# Side-chain changes in a minibinder against a RelE/StbE family toxin

The target is a bacterial type II toxin-antitoxin system mRNA interferase toxin of the RelE/StbE family.

Target sequence: MARYTLDIKPSARKELERLSDKLLANLVSRIDGLVVSPRPSACKKLRGYKDLWRIRFGDHRIVYIIDDDHKTVSVTRIAHRRDVYEQ

Starting binder sequence: MEEEAKKIIKEFLSAGPGGKVLRGHLARKLRKVAKSKEEKELASKVEKALKADDLDEAARYIIEAAKKDPKGVGKRLKRQLEAYKEAKAAQ

Here is the predicted structure of the unmutated complex.
Amino acid sequence: MARYTLDIKPSARKELERLSDKLLANLVSRIDGLVVSPRPSACKKLRGYKDLWRIRFGDHRIVYIIDDDHKTVSVTRIAHRRDVYEQ
Amino acid sequence: MEEEAKKIIKEFLSAGPGGKVLRGHLARKLRKVAKSKEEKELASKVEKALKADDLDEAARYIIEAAKKDPKGVGKRLKRQLEAYKEAKAAQ
Repeated sequence: MARYTLDIKPSARKELERLSDKLLANLVSRIDGLVVSPRPSACKKLRGYKDLWRIRFGDHRIVYIIDDDHKTVSVTRIAHRRDVYEQ
Repeated sequence: MEEEAKKIIKEFLSAGPGGKVLRGHLARKLRKVAKSKEEKELASKVEKALKADDLDEAARYIIEAAKKDPKGVGKRLKRQLEAYKEAKAAQ
């Protein structure tokens, strides 16, 4: 099993901190899972972007970058459904 | 009983690499519900302990704050711990 380091970018941190207690706890749980399994079965690679991925929870998407060389997962956004990189 | 509460709080505060977000969220909410000078001092001590990654000390101050203000801090803490436990169970 791969173990990655996690980097939550400031913009994503702000988006997470504004959520309800329940939604925040669920999204953080999903994010923590990425360091063990950065490509879970529910993930989707976003077209047109190198190494940009997303997973869903409710109306929200966790948008992140995988860097396999440095074993880093960087969460860049917590997007609402209208803002996601969905193709 | 208090030792069990401390263990649960420490688990919440160390909720994996994303735990820093949970710590910041809790610290911010504790400051908002703190009214007295003593309660504000406890909230500050929690924040300092979290920045130093001293989870034992943070948990002790959180428990002290909850005992002093059961309806404010205690209620807030219960809500956050319940949300965490439900999210972890759904994992």

Nothing here is measured: all structures and effects on binding are a model's predictions.

## 1. p.Gln80Gly

Binder Gln80, in helix 5, rests against target Asp21. With p.Gln80Gly, the binder's predicted hold on the target loosens. The variant cannot be placed reliably, so its contacts are unknown. Glycine removes the side chain and may also destabilize the helix. The starting sequence remains the working design.

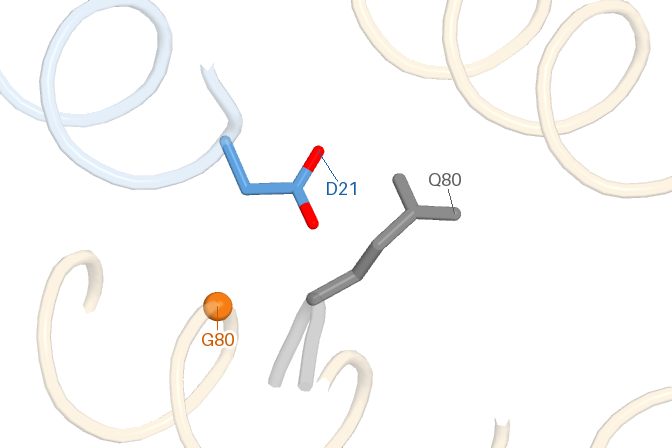
The p.Gln80Gly site beside target Asp21, with the old side chain gray, the new one orange and the target residue blue. Each close-up shows one of several predicted models, with close polar atoms joined by dashes; some don't hold up in repeat predictions, and the text doesn't count them.

## 2. p.Lys20Leu/p.Gln80Asn

Binder Lys20, in helix 2, grazes target Arg13, while binder Gln80 meets target Asp21. Applied to the working design, p.Lys20Leu/p.Gln80Asn is predicted to disfavor binding. No dependable complex emerges. The shorter asparagine may reach the target less well, but the two changes cannot be separated, and neither is kept.

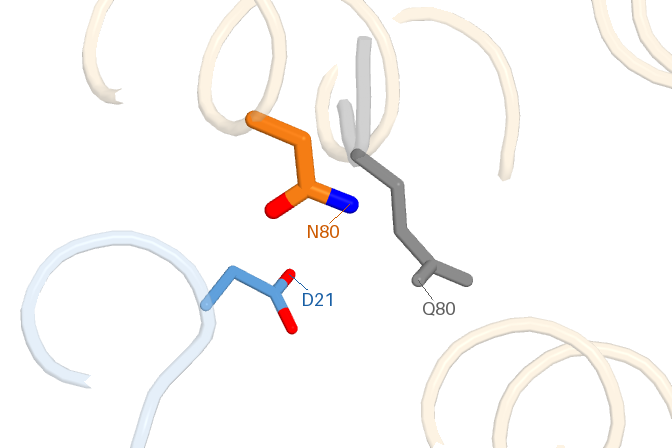
The p.Gln80Asn site with target Asp21.

## 3. p.Arg79Trp/p.Gln80Phe

In binder helix 5, Arg79 forms a salt bridge with target Asp21, which binder Gln80 also touches. Given p.Arg79Trp/p.Gln80Phe, modelled binding drops. The variant's placement is uncertain, but aromatic rings would plausibly be poor substitutes for charged and polar partners of a carboxylate. The pair is discarded.

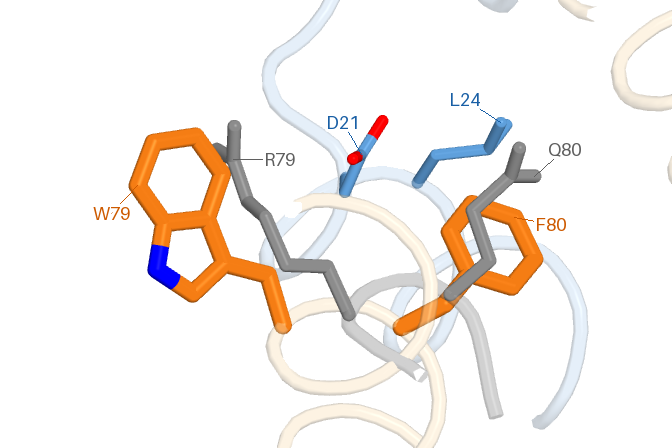
The p.Arg79Trp/p.Gln80Phe sites with target Asp21 and Leu24.

## 4. p.Leu22Phe

Binder Leu22, in helix 2, lies on the hydrophobic side chains of target Leu24 and Val28. After p.Leu22Phe, the predicted affinity is higher.

Phe22 keeps those partners and adds target Ala25, so the larger ring probably covers this nonpolar helix face more fully. Elsewhere, binder His25 gains a hydrogen bond to the backbone of target Leu19, and binder Arg28 comes near the like-charged target Arg18. This variant becomes the working design.

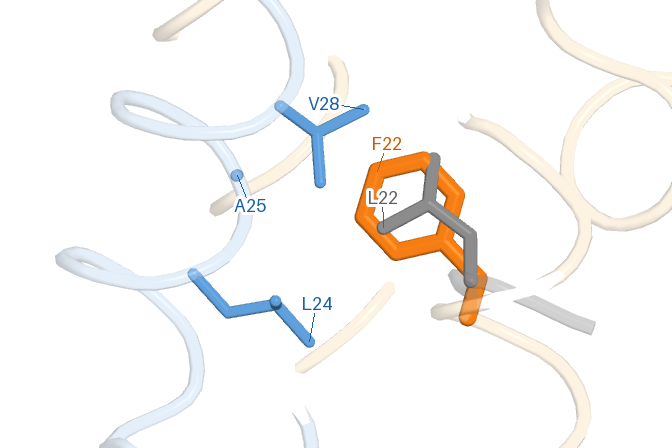
The p.Leu22Phe site with target Leu24, Ala25 and Val28.

## 5. p.Arg28His

Binder Arg28, in helix 2, leans on target Arg18 although both are positive. The change under evaluation, p.Arg28His, gives a binder predicted to be looser than the working design. His28 only brushes target Glu17, while binder Val21 picks up target Val28. Losing the long side chain's packing may cost more than relieving the repulsion saves. Arg28 stays.

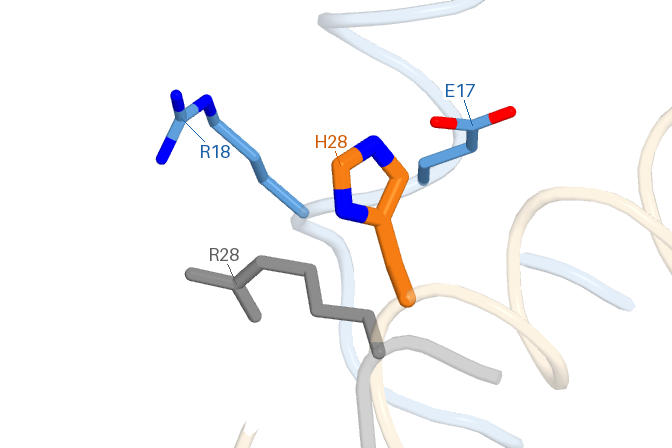
The p.Arg28His site with target Glu17 and Arg18.

## 6. p.Gly18Arg/p.Arg28His

Binder Gly18, in helix 2, hydrogen-bonds through its backbone to target Asp32, and binder Arg28 lies against target Arg18. Variant p.Gly18Arg/p.Arg28His shows a computed loss in affinity.

The new binder Arg18 contacts target Val28 and forms a salt bridge with Asp32, while binder His28 touches target Arg18. Binder Val21 gains target Ile8, but binder Pro17 loses target Asp32 and Val35, and binder Phe22 loses target Ala25. Since p.Arg28His is unfavorable alone, it may account for the loss. Neither change is carried forward.

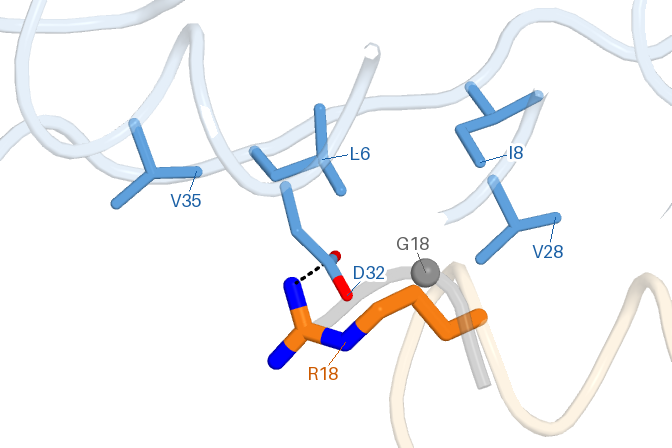
The p.Gly18Arg site with target Leu6, Ile8, Val28, Asp32 and Val35.

## 7. p.Pro17Gln

Binder Pro17, in helix 2, nestles against target Leu6, Asp32 and Val35. With p.Pro17Gln, the modelled grip on the target loosens. The new contacts are unresolved. A compact, rigid ring likely suits this largely nonpolar patch better than a flexible amide does. Pro17 is retained.

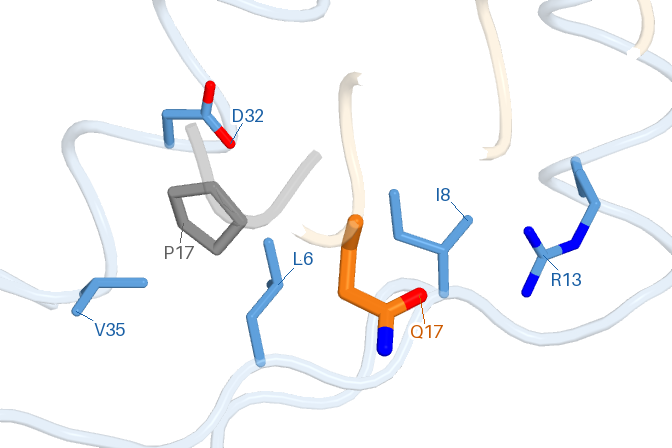
The p.Pro17Gln site with target Leu6, Ile8, Arg13, Asp32 and Val35.

## 8. p.Glu11Tyr

Binder Glu11, in helix 1, makes no lasting contact with the target. Applied to the working design, p.Glu11Tyr strongly disfavors predicted binding. The model finds no reliable arrangement, and the contacts do not explain the loss. The working design is unchanged.

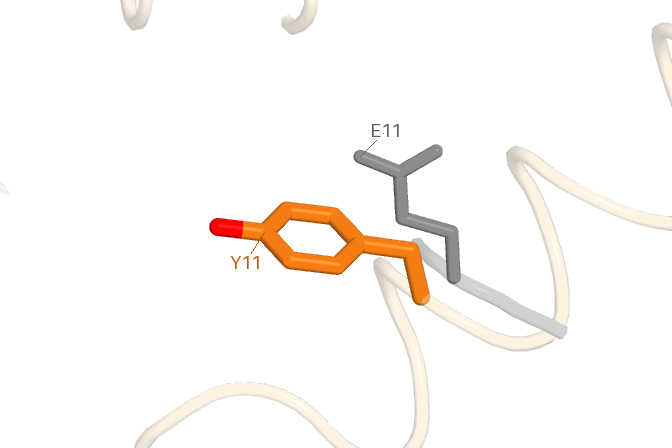
The p.Glu11Tyr variant laid onto the earlier design's pose, with no target residue near enough to draw.

## 9. p.Val21Phe/p.Ala83Glu

Binder Val21, in helix 2, touches target Leu16 and Leu24; binder Ala83, in helix 5, sits against target Asp21 and Lys22. Given p.Val21Phe/p.Ala83Glu, predicted binding drops sharply. No trustworthy structure results. Phenylalanine may overfill the valine's space, and glutamate may repel target Asp21, but either could dominate. Both are dropped.

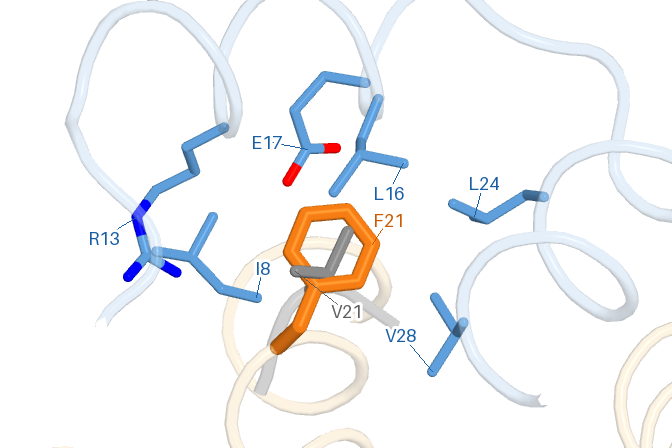
The p.Val21Phe site with target Ile8, Arg13, Leu16, Glu17, Leu24 and Val28.

## 10. p.Pro17Gln/p.Arg60Lys

Binder Pro17 contacts target Leu6, Asp32 and Val35, whereas binder Arg60, in helix 4, has no consistent target partner. After p.Pro17Gln/p.Arg60Lys, the expected affinity is lower. The binding geometry is uncertain, as with p.Pro17Gln alone, which suggests that the conservative lysine does not offset losing the proline. The pair is set aside.

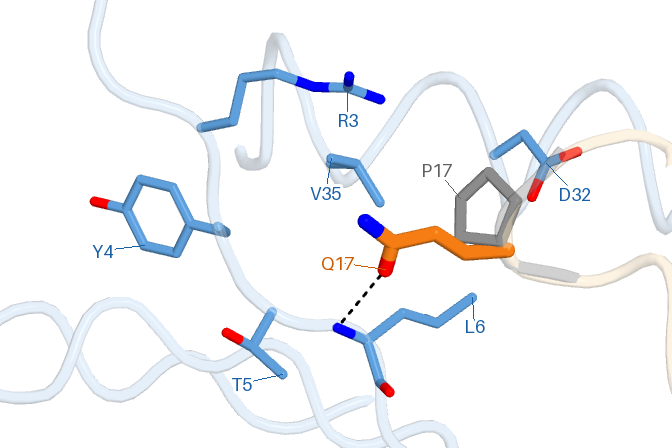
The p.Pro17Gln site with target Arg3, Tyr4, Thr5, Leu6, Asp32 and Val35.

## 11. p.Arg28Asp

Here p.Arg28Asp reverses the charge of binder Arg28, which lies alongside target Arg18. The result is predicted to be a looser binder than the working design. Asp28 makes no stable target contact, and binder His25 loses its hydrogen bond to the backbone of target Leu19. Aspartate has the complementary charge but is probably too short to use it. Arg28 remains.

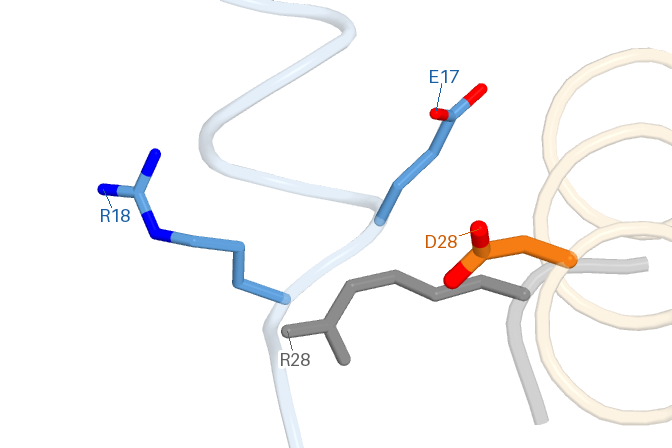
The p.Arg28Asp site with target Glu17 and Arg18.

## 12. p.Ala15Arg

Binder Ala15, in the loop before helix 2, just reaches target Asp32. Variant p.Ala15Arg shows a large predicted loss in affinity. The complex is too uncertain to reveal any salt bridge. The loop may lack room for a long side chain, even with an acidic residue nearby. Ala15 is kept.

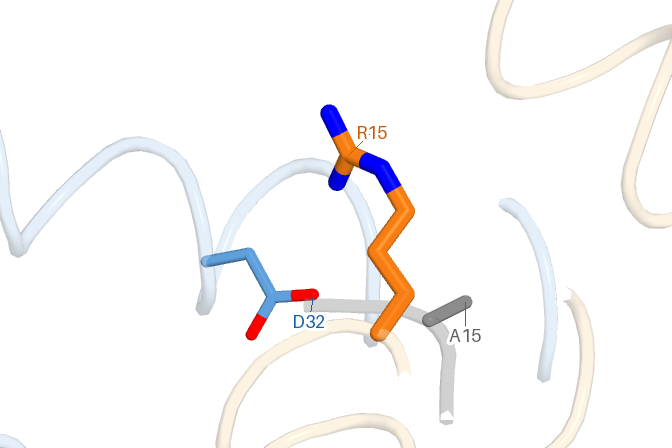
The p.Ala15Arg site with target Asp32.

## 13. p.Ala87Val

Binder Ala87, in helix 5, rests on target Ala25 and Asn26. With p.Ala87Val, the computed hold on the target is about the same. Val87 touches the same residues, so its extra bulk apparently finds little more to cover. The working design keeps alanine.

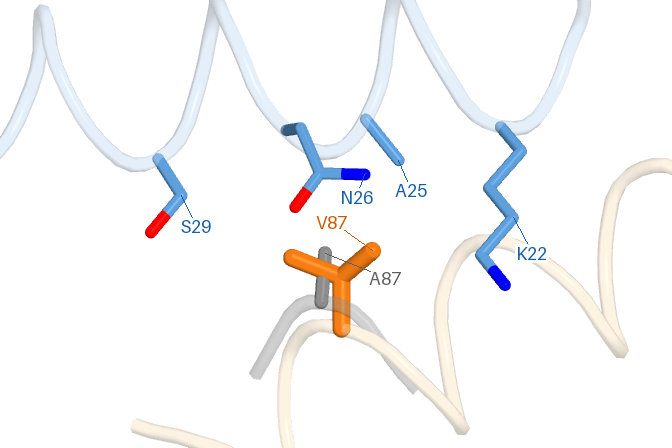
The p.Ala87Val site with target Lys22, Ala25, Asn26 and Ser29.

## 14. p.Glu11Tyr/p.Gly18Arg

Binder Glu11 has no regular target partner, and binder Gly18 offers a backbone hydrogen bond to target Asp32. Applied to the working design, p.Glu11Tyr/p.Gly18Arg is predicted to favor binding strongly.

Binder Arg18 lies across target Val28 and Asp32 and forms a salt bridge with the latter, plausibly matching a nonpolar stem and charged tip to a mixed surface. Binder Tyr11 makes no persistent target contact. Binder Pro17 and Val21 both gain target Ile8, and binder Lys20 nears the like-charged target Arg13. Binder Pro17 gives up target Asp32 and Val35, and binder His25 loses its hydrogen bond to target Asp21.

Neither change earns sole credit: p.Glu11Tyr alone is strongly unfavorable, and the same arginine contacts appear in the unfavorable variant 6. The contacts leave the tyrosine's role unexplained. Both changes join p.Leu22Phe in the working design.

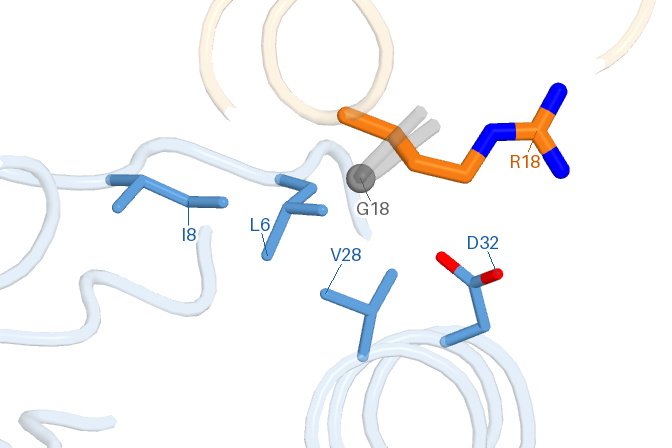
The p.Gly18Arg site with target Leu6, Ile8, Val28 and Asp32.

## 15. p.Lys20Phe/p.Glu82Lys

Binder Lys20 now presses against target Arg13 despite their like charges; binder Glu82, in helix 5, has no settled target contact. Given p.Lys20Phe/p.Glu82Lys, modelled binding falls steeply. Without a reliable complex, the contacts cannot show whether the ring or the charge reversal is responsible. Neither is adopted.

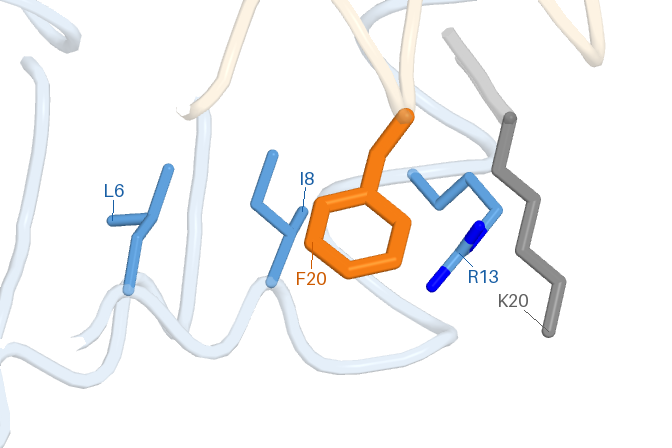
The p.Lys20Phe site with target Leu6, Ile8 and Arg13.

## 16. p.Arg28His

In the current working design, binder Arg28 still lies against target Arg18. After p.Arg28His, the predicted affinity is lower. His28 also touches target Arg18, so merely keeping that contact is not enough. Taken with variants 5 and 11, this suggests that arginine's reach matters more than the charge mismatch. The change is not kept.

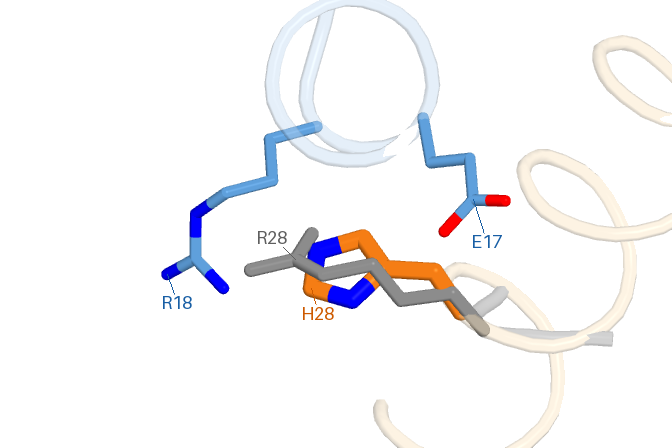
The p.Arg28His site with target Glu17 and Arg18.

## 17. p.Val21Gln/p.His25Arg

Binder Val21 sits among target Ile8, Arg13 and Leu16. One turn along helix 2, binder His25 contacts target Glu17, Asp21 and Leu24 and hydrogen-bonds to the backbone of target Leu19. The p.Val21Gln/p.His25Arg variant is predicted to bind far more loosely than the working design.

Its position on the target is unresolved. Glutamine may bury a polar group against hydrophobic residues, and arginine may not reproduce the histidine's hydrogen-bond geometry, but the effects are not isolated. Both are discarded.

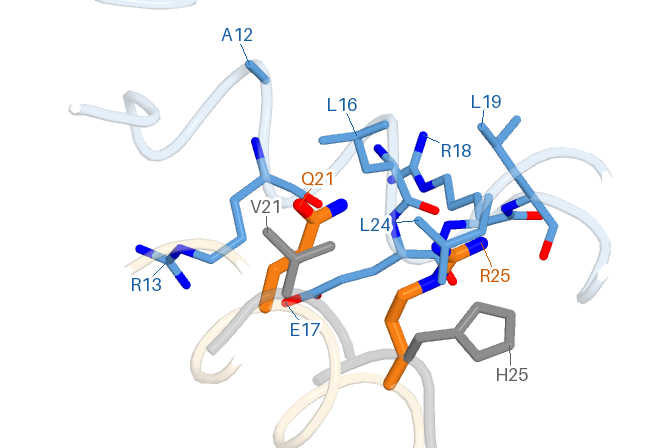
The p.Val21Gln/p.His25Arg variant laid onto the earlier design's pose, with target residues including Arg13, Leu16, Glu17, Leu19 and Leu24.

## 18. p.Lys20Phe

Binder Lys20, the neighbor of target Arg13, now changes alone. Variant p.Lys20Phe shows a large computed loss in affinity. Phe20 only skims target Arg13 and Glu17, so a rigid ring seems to fit this charged surface less well than flexible lysine. This change could by itself explain the loss in variant 15. Lys20 stays.

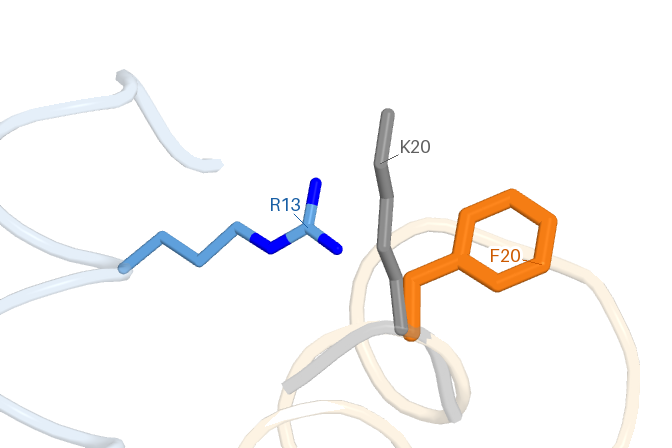
The p.Lys20Phe site with target Arg13.

## 19. p.Gln80Met

Binder Gln80 now makes only light contact with target Asp21. With p.Gln80Met, the predicted hold loosens. Met80 touches that aspartate just as lightly, and binder Glu86 gains a salt bridge with target Lys22, so the contacts do not explain the loss. Glutamine's combination of length and polarity may matter, since no replacement tried offers both. The change is not retained.

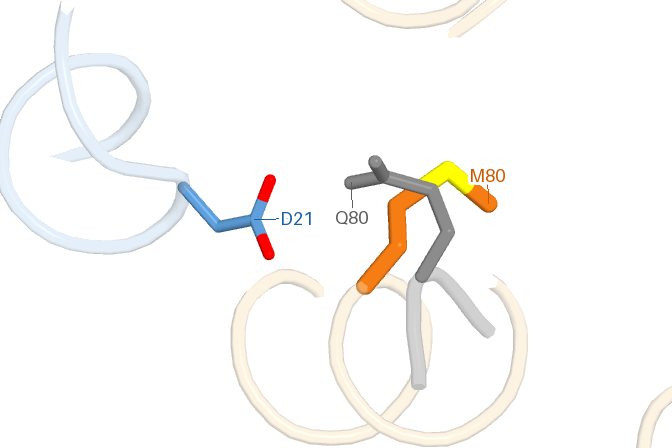
The p.Gln80Met site with target Asp21.

## The final design and what the target wants

The best design is variant 14, carrying p.Glu11Tyr/p.Gly18Arg/p.Leu22Phe. It is predicted to bind far better than the starting design, with a confidently modelled interface.

Final sequence: MEEEAKKIIKYFLSAGPRGKVFRGHLARKLRKVAKSKEEKELASKVEKALKADDLDEAARYIIEAAKKDPKGVGKRLKRQLEAYKEAKAAQ

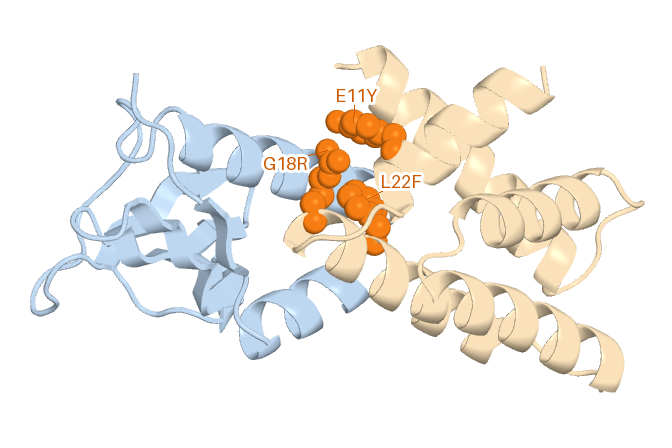
The final complex, with the target pale blue, the binder pale orange and the side chains that differ from the start as orange spheres.

The predictions favor an interface carried mainly by binder helix 2. Its nonpolar core has compact Pro17 on target Leu6 and Ile8, Val21 on target Ile8 and Leu16, and aromatic Phe22 on target Leu24 and Val28. Binder His25 supplies a hydrogen bond to the backbone of target Leu19. Binder Arg18 pairs with target Asp32, although its predicted benefit appears only together with binder Tyr11. Long, flexible Lys20 and Arg28 on the binder are preferred to the replacements tried, even beside target Arg13 and Arg18.

On binder helix 5, the favored arrangement surrounds target Asp21 with positive Arg76 and Arg79, polar Gln80 and small Ala83, while position 87 tolerates alanine or valine.

In the binder, the predictions argue against arginine at 15, glutamine at 17, phenylalanine at 20, shorter side chains at 28, and glycine or methionine at 80. Replacements at 21, 25, 79 and 83 also look unfavorable, though that evidence comes only from paired changes.